# Tuning an antibody against a 2Fe-2S ferredoxin

The starting design was an antibody Fv, a pair of heavy-chain and light-chain variable domains, seated against a short helix and the neighbouring loops of a 2Fe-2S ferredoxin from Roseobacteraceae. Every structure and every effect on binding described here comes from computation, with no experiment behind it.

Target sequence: MPLIKFVEADGKETEAEVSVGGTVMQAAIDVGVAGIIAECGGSCACGTCHCYIDAPWREKLTPARDNEVGMLEFVIDPATESRLSCQLTVDESMDGMIVRVPDTQT

Starting design: VH: QITLKESGPTLVKPTQTLTLTCTFSGFSLSDDMIVISWIRQPPGKALEWLASILSEKLKVNNPSLKSRLTVTKDTSKNQVVLTMTNMDPVDTATYYCARRELDEDPGIPDHIWGQGTLVTVSS VL: DIQMTQSPSSLSTSVGDRVTITCRASTDIYYYAAWYQQKPGKAPKLLIYAADNLESGVASRFSGSGSGTDFTFTISSLQPEDVATYFCQQYFVRPRTFGQGTKLEIK

The two are predicted to dock like this:
């Protein structure tokens, strides 16, 4: 199972094993990452699952879908590396991927 | 069929608060996938995005103008309102409201624009 | 903020000529680039979105291409009614930003 590493704004690191086909959001919730709120439960209708994916991982991901890009306009502290963790479906290539958690979602 | 129209004062004095209203009409009213944006254009200059609203919980302002801007949506009146405080002569511009849909594939930027309203700020 | 650098700033050419305008984003915006036409006293009109998608009702002589940071807008055969200012926009990350424009004139 791919291993995802969450890095919170204070530097706290949390690892999660995620089944292929699961989401990064659900992995964060399952291991108790505080900064991933997921107010809408992953329906892409809020911005509270916002995270950052840096190079080189960013270039390996399927680009954000149009609903995701539209919703990212409304997140806190958006950047070009911004993604919605509910839209990141885990595959084998993501083993070891680092997910930075923003300081706040509200 | 869908139309947007900006209304409000065309002349304001420095330090005054500007209030502009975007009124929209047509049968494709008010769902949670419609974004209304305010954009301005100073004479002879580039367009500048000011604010966008999807809902009262999902709205954002250009950080360069941060606390000066308030945007609200009144679906019962088919209106979106922009308030901009502490106006200055550099804020003289044509102000537009515009609309886009979040659920387009591929994603589309603002493609339905109001006619614009020129707001002049002078003493 | 993502800078959209547009070239040239003005262009004068003949009816029937091919017109090419370029836009460079300061970072990767994938395909989230758009092109607008603006005539004096009028609101912007969307021509091209998602780099290469023609907006409904827009003439087929207009086209766009590119991805990542480099984008191109083309008029295959310039017509008299195409005299306007053209500008690009990124809509990938807020604040959405616009190029400074290219003023297109006929010789």
């Amino acid at each position: 199972m791919p291993l995802i590493k969450f890095v919170e704004a204070d530097g706290k690191e949390t690892e999660a094993e995620v089944s292929v086909g699961g989401t990064v959001m659900q992995a964060a919730i399952d291991v108790g990452v505080a900064g991933i709120i997921a107010e809408c439960g992953g329906s892409c209708a809020c911005g509270t699952c916002h995270c950052y994916i840096d190079a080189p991982w960013r270039e390996k991901l399927t680009p954000a879908r149009d609903n995701e890009v539209g919703m990212l306009e409304f997140v806190i502290d958006p950047a070009t590396e911004s993604r919605l963790s509910c839209q990141l479906t885990v595959d084998e290539s993501m083993d070891g991927m680092i997910v930075r958690v923003p300081d706040t979602q509200t | 069929q869908i139309t947007l129209k900006e209304s409000g004062p065309t002349l304001v004095k420095p330090t005054q608060t500007l209030t502009l209203t975007c009124t929209f009409s047509g049968f494709s009213l008010s769902d949670d996938m419609i974004v209304i944006s305010w954009i301005r254009q100073p004479p002879g200059k580039a367009l500048e995005w000011l604010a966008s609203i999807l809902s009262e919980k999902l709205k954002v302002n250009n950080p360069s103008l941060k606390s000066r801007l308030t945007v609200t949506k009144d679906t019962s009146k088919n209106q979106v309102v922009l308030t901009m405080t502490n106006m200055d002569p550099v804020d003289t511009a044509t102000y537009y409201c515009a609309r886009r849909e979040l659920d387009e594939d591929p994603g589309i930027p603002d493609h339905i624009w109001g006619q614009g309203t020129l707001v002049t700020v002078s003493s | 903020d993502i800078q959209m650098t547009q070239s040239p700033s003005s262009l004068s050419t003949s009816v029937g000529d091919r017109v090419t305008i370029t836009c460079r984003a300061s970072t990767d915006i994938y395909y989230y680039a758009a092109w607008y036409q603006q005539k004096p006293g009028k609101a912007p009109k969307l021509l091209i979105y998602a780099a290469d998608n023609l907006e409904s009702g827009v003439a087929s002589r207009f086209s766009g291409s590119g991805s990542g940071t480099d984008f191109t807008f083309t008029i295959s055969s310039l017509q008299p009614e195409d005299v306007a200012t053209y500008f690009c926009q990124q809509y990938f990350v807020r604040p959405r930003t616009f190029g400074q424009g290219t003023k297109l004139e006929i010789k």

Residues are numbered sequentially along each chain, not by an antibody scheme. Target Phe74 lay among heavy-chain Val35, Ser52, Leu54, Leu58 and Val60, while target Glu73 formed salt bridges with heavy-chain Arg100 and light-chain Arg96. At the other end of the helix, target Asp66 took hydrogen bonds from light-chain Tyr31 and Tyr32. Light-chain Phe92, Val93 and Arg94 covered the target loop from Pro78 to Thr80.

Each trial made one mutation in the parent sequence, meaning the best design up to that point, and was judged against it.

## 1. Heavy-chain I53L

Ile53, in CDR-H2, only grazed target Phe74. Changing it to leucine was predicted to be harmless but no improvement, so the parent sequence stayed. Leucine made the same marginal contact, which suggests that the branching of this side chain mattered little to the interface.

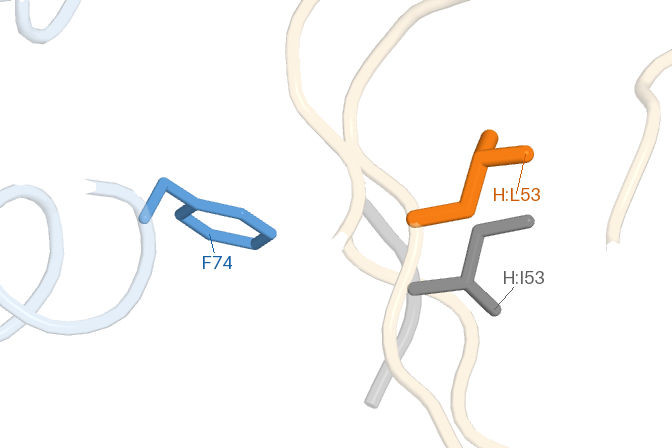
Heavy-chain I53L beside target Phe74, with the old side chain in gray, the new one in orange and the target in blue. Dashes in these pictures mark polar contacts in a single prediction; the discussion ignores those that don't recur across predictions.

## 2. Light-chain F92Y

In CDR-L3, Phe92 rested against target Val69 and Thr80. Adding a hydroxyl to make tyrosine was neutral in the prediction and was not kept. The ring still met Val69 but left Thr80, and light-chain Val93 lost target Ala79. These contacts with the loop apparently had some slack.

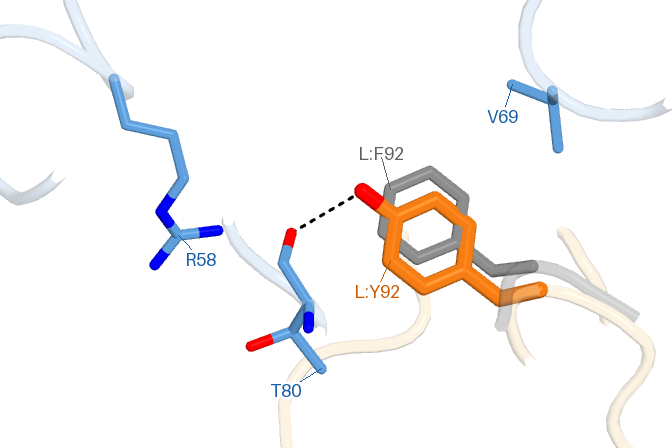
Light-chain F92Y with target Arg58, Val69 and Thr80.

## 3. Heavy-chain P106Q

Pro106, in CDR-H3, lay just within reach of target Asp66. Glutamine here was predicted to be helpful and entered the parent sequence.

The new residue hardly touched Asp66 either, but light-chain Tyr32 now packed against it, and heavy-chain Asp105 no longer held its own negative charge close by. Proline restricts the backbone, so removing it may have let the loop settle with less repulsion.

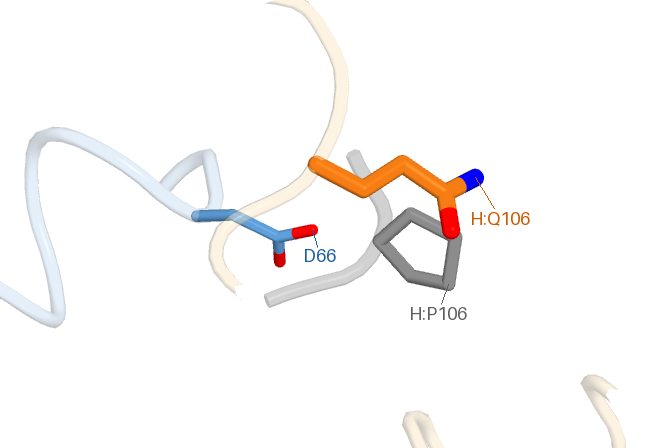
Heavy-chain P106Q with target Asp66.

## 4. Light-chain T27Q

Thr27 of CDR-L1 made only glancing contact with target Thr80. The mutation to glutamine was predicted to be harmful and was dropped. The longer side chain touched Thr80 just as faintly, so the contacts do not explain the result.

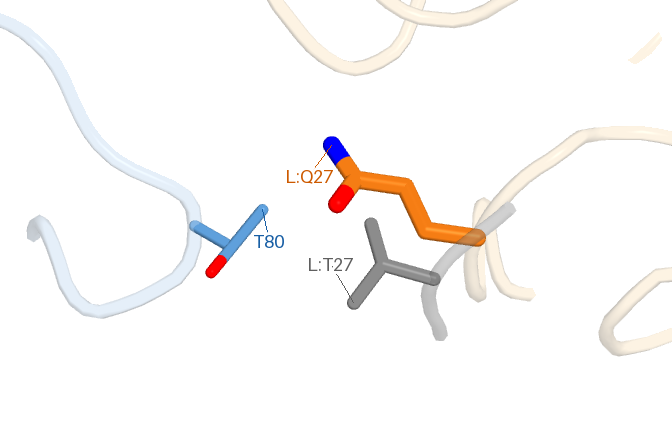
Light-chain T27Q with target Thr80.

## 5. Heavy-chain L58V

Leu58 belonged to the CDR-H2 cluster around target Phe74. Shortening it to valine came out as harmful in the prediction, and leucine stayed. Valine still lay against Phe74, but with one carbon fewer and a branch nearer the backbone, it probably fitted the ring less snugly.

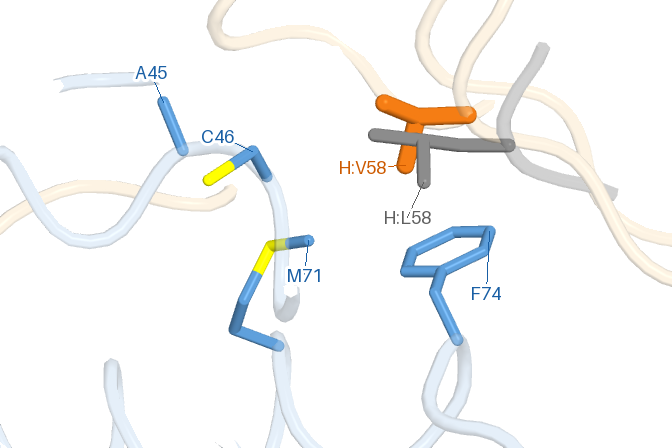
Heavy-chain L58V with target Ala45, Cys46, Met71 and Phe74.

## 6. Heavy-chain G107Y

Gly107, in CDR-H3, hydrogen-bonded to target Asp66 through its backbone. A tyrosine in its place was predicted to be very helpful, and the mutation was carried forward.

Tyr107 kept the backbone bond and laid its ring across target Asp66, Val69 and Gly70, although light-chain Tyr32 lost a hydrogen bond to the backbone of target Ala64. A glycine such as Gly70 leaves an open patch on a helix, and covering that patch with a flat ring likely accounted for the gain.

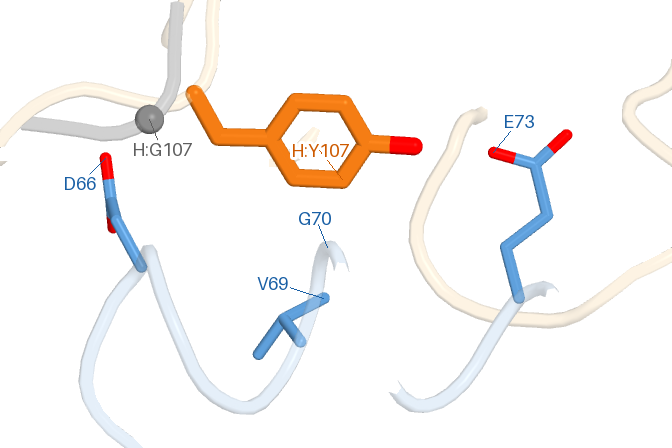
Heavy-chain G107Y with target Asp66, Val69, Gly70 and Glu73.

## 7. Light-chain R94A

Arg94 of CDR-L3 hydrogen-bonded to the backbone of target Glu73 and Val75 and pressed against Glu73 and Pro78. Cutting it back to alanine was predicted to be helpful, so Ala94 joined the parent sequence.

Alanine only brushed Glu73 and Pro78, but heavy-chain Leu58 gained contact with target Met71, and heavy-chain Val60 with target Glu73. The arginine's bulk may have cost more than its hydrogen bonds returned, perhaps by keeping the heavy chain from closing in.

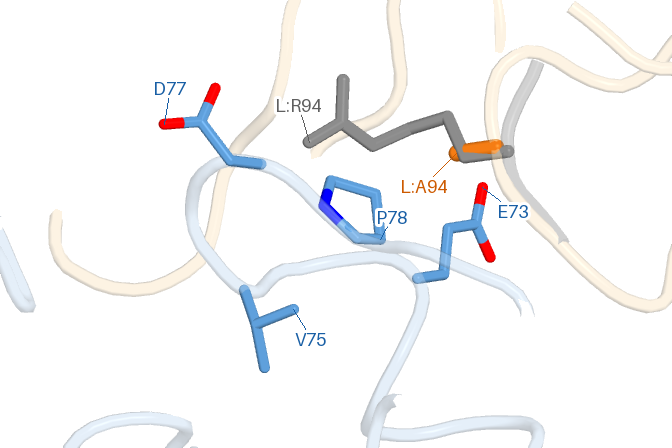
Light-chain R94A with target Glu73, Val75, Asp77 and Pro78.

## 8. Light-chain V93M

Val93, also in CDR-L3, sat against target Pro78, Ala79 and Thr80. The prediction marked methionine as harmful, and valine was retained.

Met93 held Ala79 and Thr80 but lost Pro78. Light-chain Phe92 came off target Thr80, heavy-chain Val60 came off target Glu73, and heavy-chain Arg100 lost a hydrogen bond to the backbone of target Gly70, though heavy-chain Leu102 gained contact with that glycine. The longer side chain seems to have nudged the interface out of position.

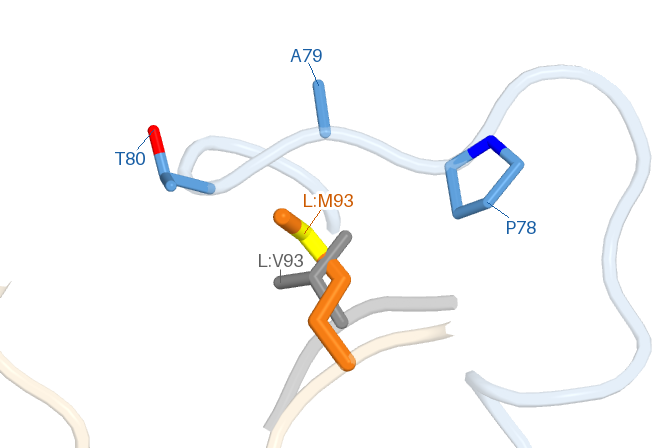
Light-chain V93M with target Pro78, Ala79 and Thr80.

## 9. Heavy-chain Y107P

In the parent sequence, Tyr107 covered target Asp66, Val69 and Gly70, bonded to Asp66 through its backbone, and by now also hydrogen-bonded to target Glu73. Proline was predicted to be very harmful here and was rejected.

Only the packing against Asp66 survived. Heavy-chain Arg100 also lost its bond to Gly70, and light-chain Tyr32 its packing on Asp66. Proline has neither an aromatic ring nor a backbone NH to donate, and its rigidity may have distorted the loop as well.

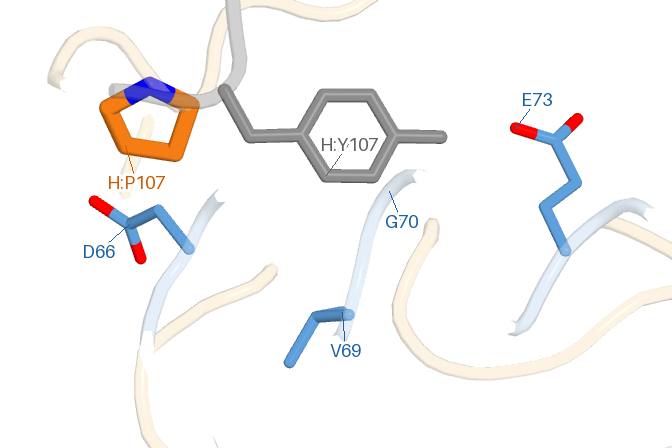
Heavy-chain Y107P with target Asp66, Val69, Gly70 and Glu73.

## 10. Heavy-chain E104T

Glu104, in CDR-H3, skimmed target Arg65 and Asn67. With threonine predicted to be harmless but no better, the parent sequence was unchanged. Thr104 stayed at the fringe of Asn67, and heavy-chain Leu102 picked up target Gly70. The negative charge at this position evidently contributed little.

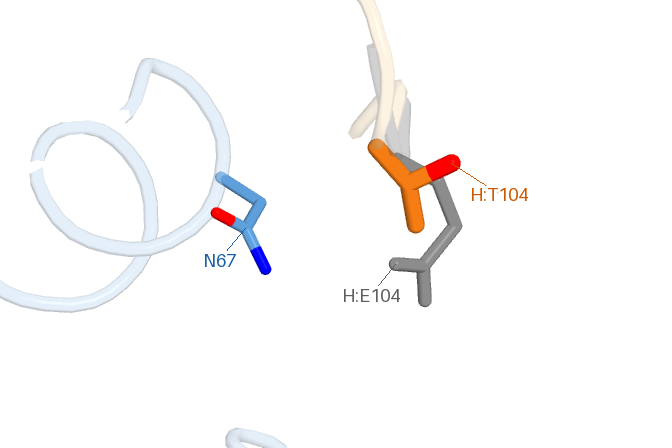
Heavy-chain E104T with target Asn67.

## 11. Heavy-chain K59Q

Lys59 of CDR-H2 scarcely reached target Phe74. Swapping it for glutamine made no real difference to predicted binding, and lysine remained. Glutamine was equally peripheral, which fits a picture in which the flanking heavy-chain Leu58 and Val60 did the packing.

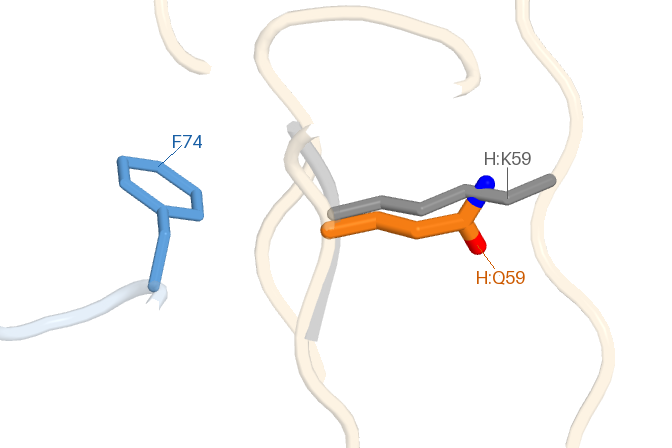
Heavy-chain K59Q with target Phe74.

## 12. Light-chain A94Y

Ala94 was in light contact with target Glu73 and Pro78. Enlarging it to tyrosine was predicted to be severely harmful, so alanine stayed.

The ring packed against Pro78, but light-chain Val93 lost that same proline and light-chain Phe92 lost target Thr80. With both arginine and tyrosine faring worse than alanine, the likeliest reading is that this position had little room for a large side chain.

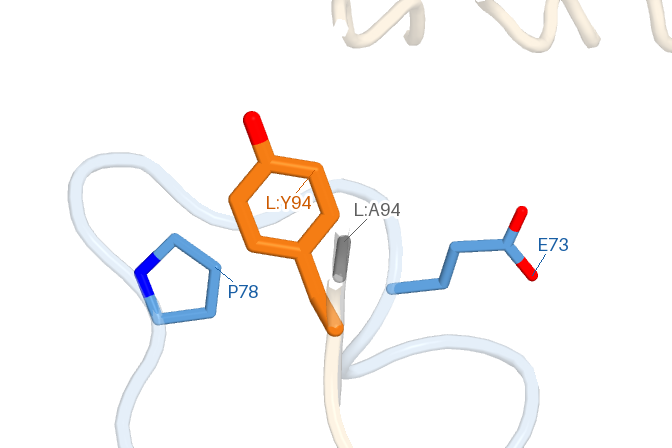
Light-chain A94Y with target Glu73 and Pro78.

## 13. Light-chain Y91V

Tyr91, in CDR-L3, had only a faint contact with target Val69. Valine was computed to be harmful and was set aside.

Its own contact with Val69 was similarly faint, but heavy-chain Tyr107 slipped off that residue and heavy-chain Arg100 lost its bond to target Gly70. Tyr91 may therefore have acted as a support, holding CDR-H3 in place from within the antibody.

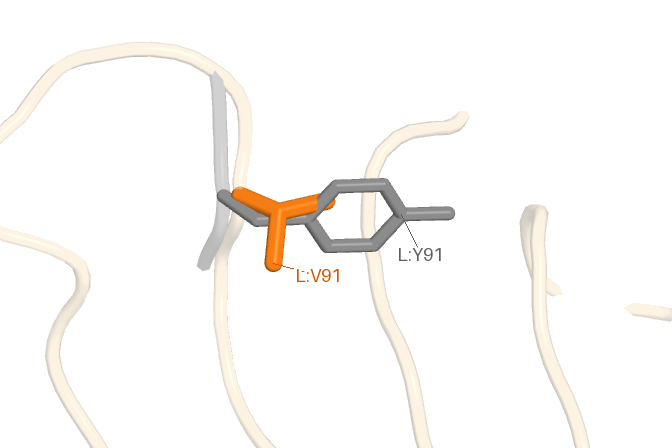
Light-chain Y91V, with no target residue near enough to be drawn.

## 14. Heavy-chain Y107A

This mutation removed the ring that spanned target Asp66, Val69 and Gly70, along with the hydrogen bond to target Glu73. It was predicted to be harmful, and tyrosine kept its place.

Ala107 packed only against Asp66 and lacked the backbone bond to it, while heavy-chain Arg100 lost its bond to Gly70. New contacts from heavy-chain Leu102 to target Gly70 and heavy-chain Glu104 to target Asn67 did not compensate. Glycine, proline and alanine all trailed tyrosine, pointing to its large side chain as the advantage.

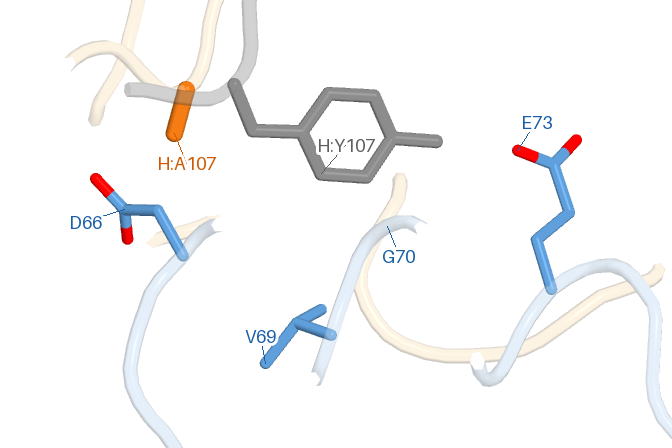
Heavy-chain Y107A with target Asp66, Val69, Gly70 and Glu73.

## 15. Heavy-chain L102F

Leu102 of CDR-H3 just brushed target Met71. Phenylalanine was predicted to be harmless, with no gain to carry forward. Its ring lay against target Gly70 and Met71, but heavy-chain Arg100 lost its bond to the Gly70 backbone, and the two effects may have cancelled.

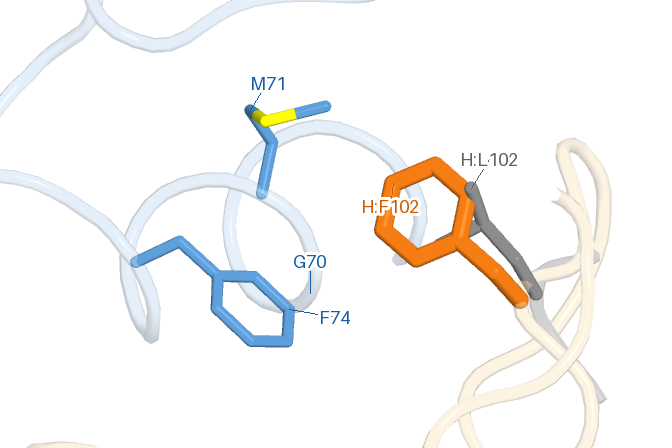
Heavy-chain L102F with target Gly70, Met71 and Phe74.

## 16. Light-chain Y30E

Tyr30, in CDR-L1, had touched target Pro63 in the starting design but had no consistent target contact in the parent sequence. The predicted effect of glutamate was neutral, and it was not adopted. Glu30 grazed Pro63, and heavy-chain Tyr107 lost its hydrogen bond to target Glu73, suggesting that this bond mattered less than the ring's packing.

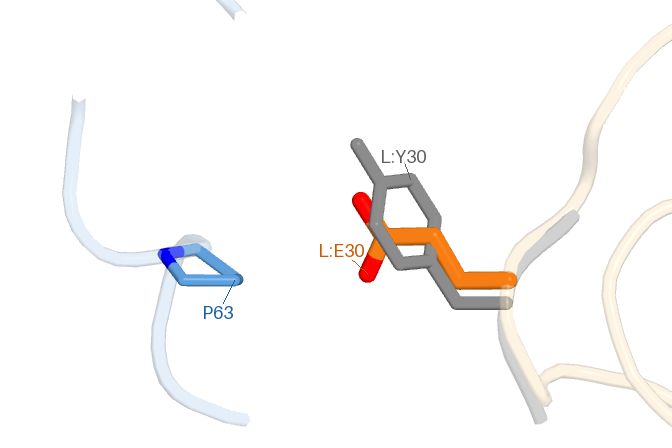
Light-chain Y30E with target Pro63.

## The final design

The best design carried heavy-chain P106Q and G107Y together with light-chain R94A. It was predicted to bind far better than the starting design, and its interface was modelled with confidence.

Final sequence: VH: QITLKESGPTLVKPTQTLTLTCTFSGFSLSDDMIVISWIRQPPGKALEWLASILSEKLKVNNPSLKSRLTVTKDTSKNQVVLTMTNMDPVDTATYYCARRELDEDQYIPDHIWGQGTLVTVSS VL: DIQMTQSPSSLSTSVGDRVTITCRASTDIYYYAAWYQQKPGKAPKLLIYAADNLESGVASRFSGSGSGTDFTFTISSLQPEDVATYFCQQYFVAPRTFGQGTKLEIK

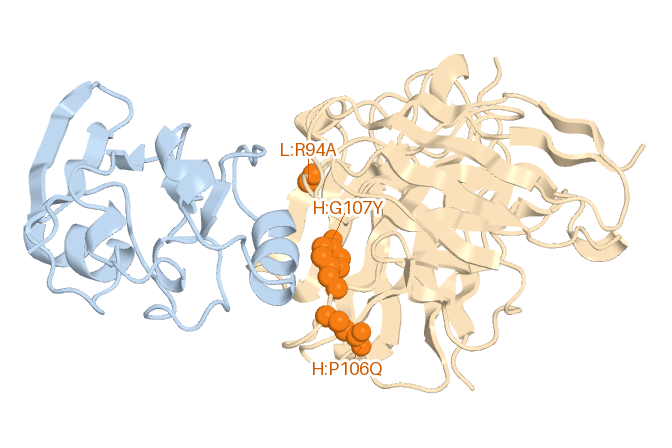
The whole final complex, with the target in pale blue, the antibody in pale orange and the side chains that differ from the start as orange spheres.

## What this target wants from a binder

The predictions favour a binder that covers the target helix from Asp66 to Phe74. At one end, target Phe74 suits a largely hydrophobic pocket formed by heavy-chain Val35, Leu54, Leu58 and Val60, with leucine preferred to valine at 58. In the middle, target Val69 and Gly70 suit a broad aromatic ring, supplied by heavy-chain Tyr107, which gave the largest predicted gain. Beside it, at heavy-chain 106, glutamine is favoured over proline.

The helix's acidic residues had polar partners in the best model. Target Glu73 paired with heavy-chain Arg100 and light-chain Arg96 and took a hydrogen bond from heavy-chain Ser52, while target Asp66 bonded to light-chain Tyr31 and Tyr32. These partners were never mutated, so their importance is inferred from structure alone.

Against the target loop from Pro78 to Thr80, the predictions favour compact light-chain residues, valine at 93 and alanine at 94, with an aromatic ring retained at 91 and either phenylalanine or tyrosine at 92. Heavy-chain 53, 59, 102 and 104 and light-chain 30 each tolerated the substitution tried, without benefit. The changes to avoid are proline or a small residue at heavy-chain 107, shrinking heavy-chain Leu58 or light-chain Tyr91, and extra bulk at light-chain 93 or 94, where larger side chains came at the expense of contacts elsewhere.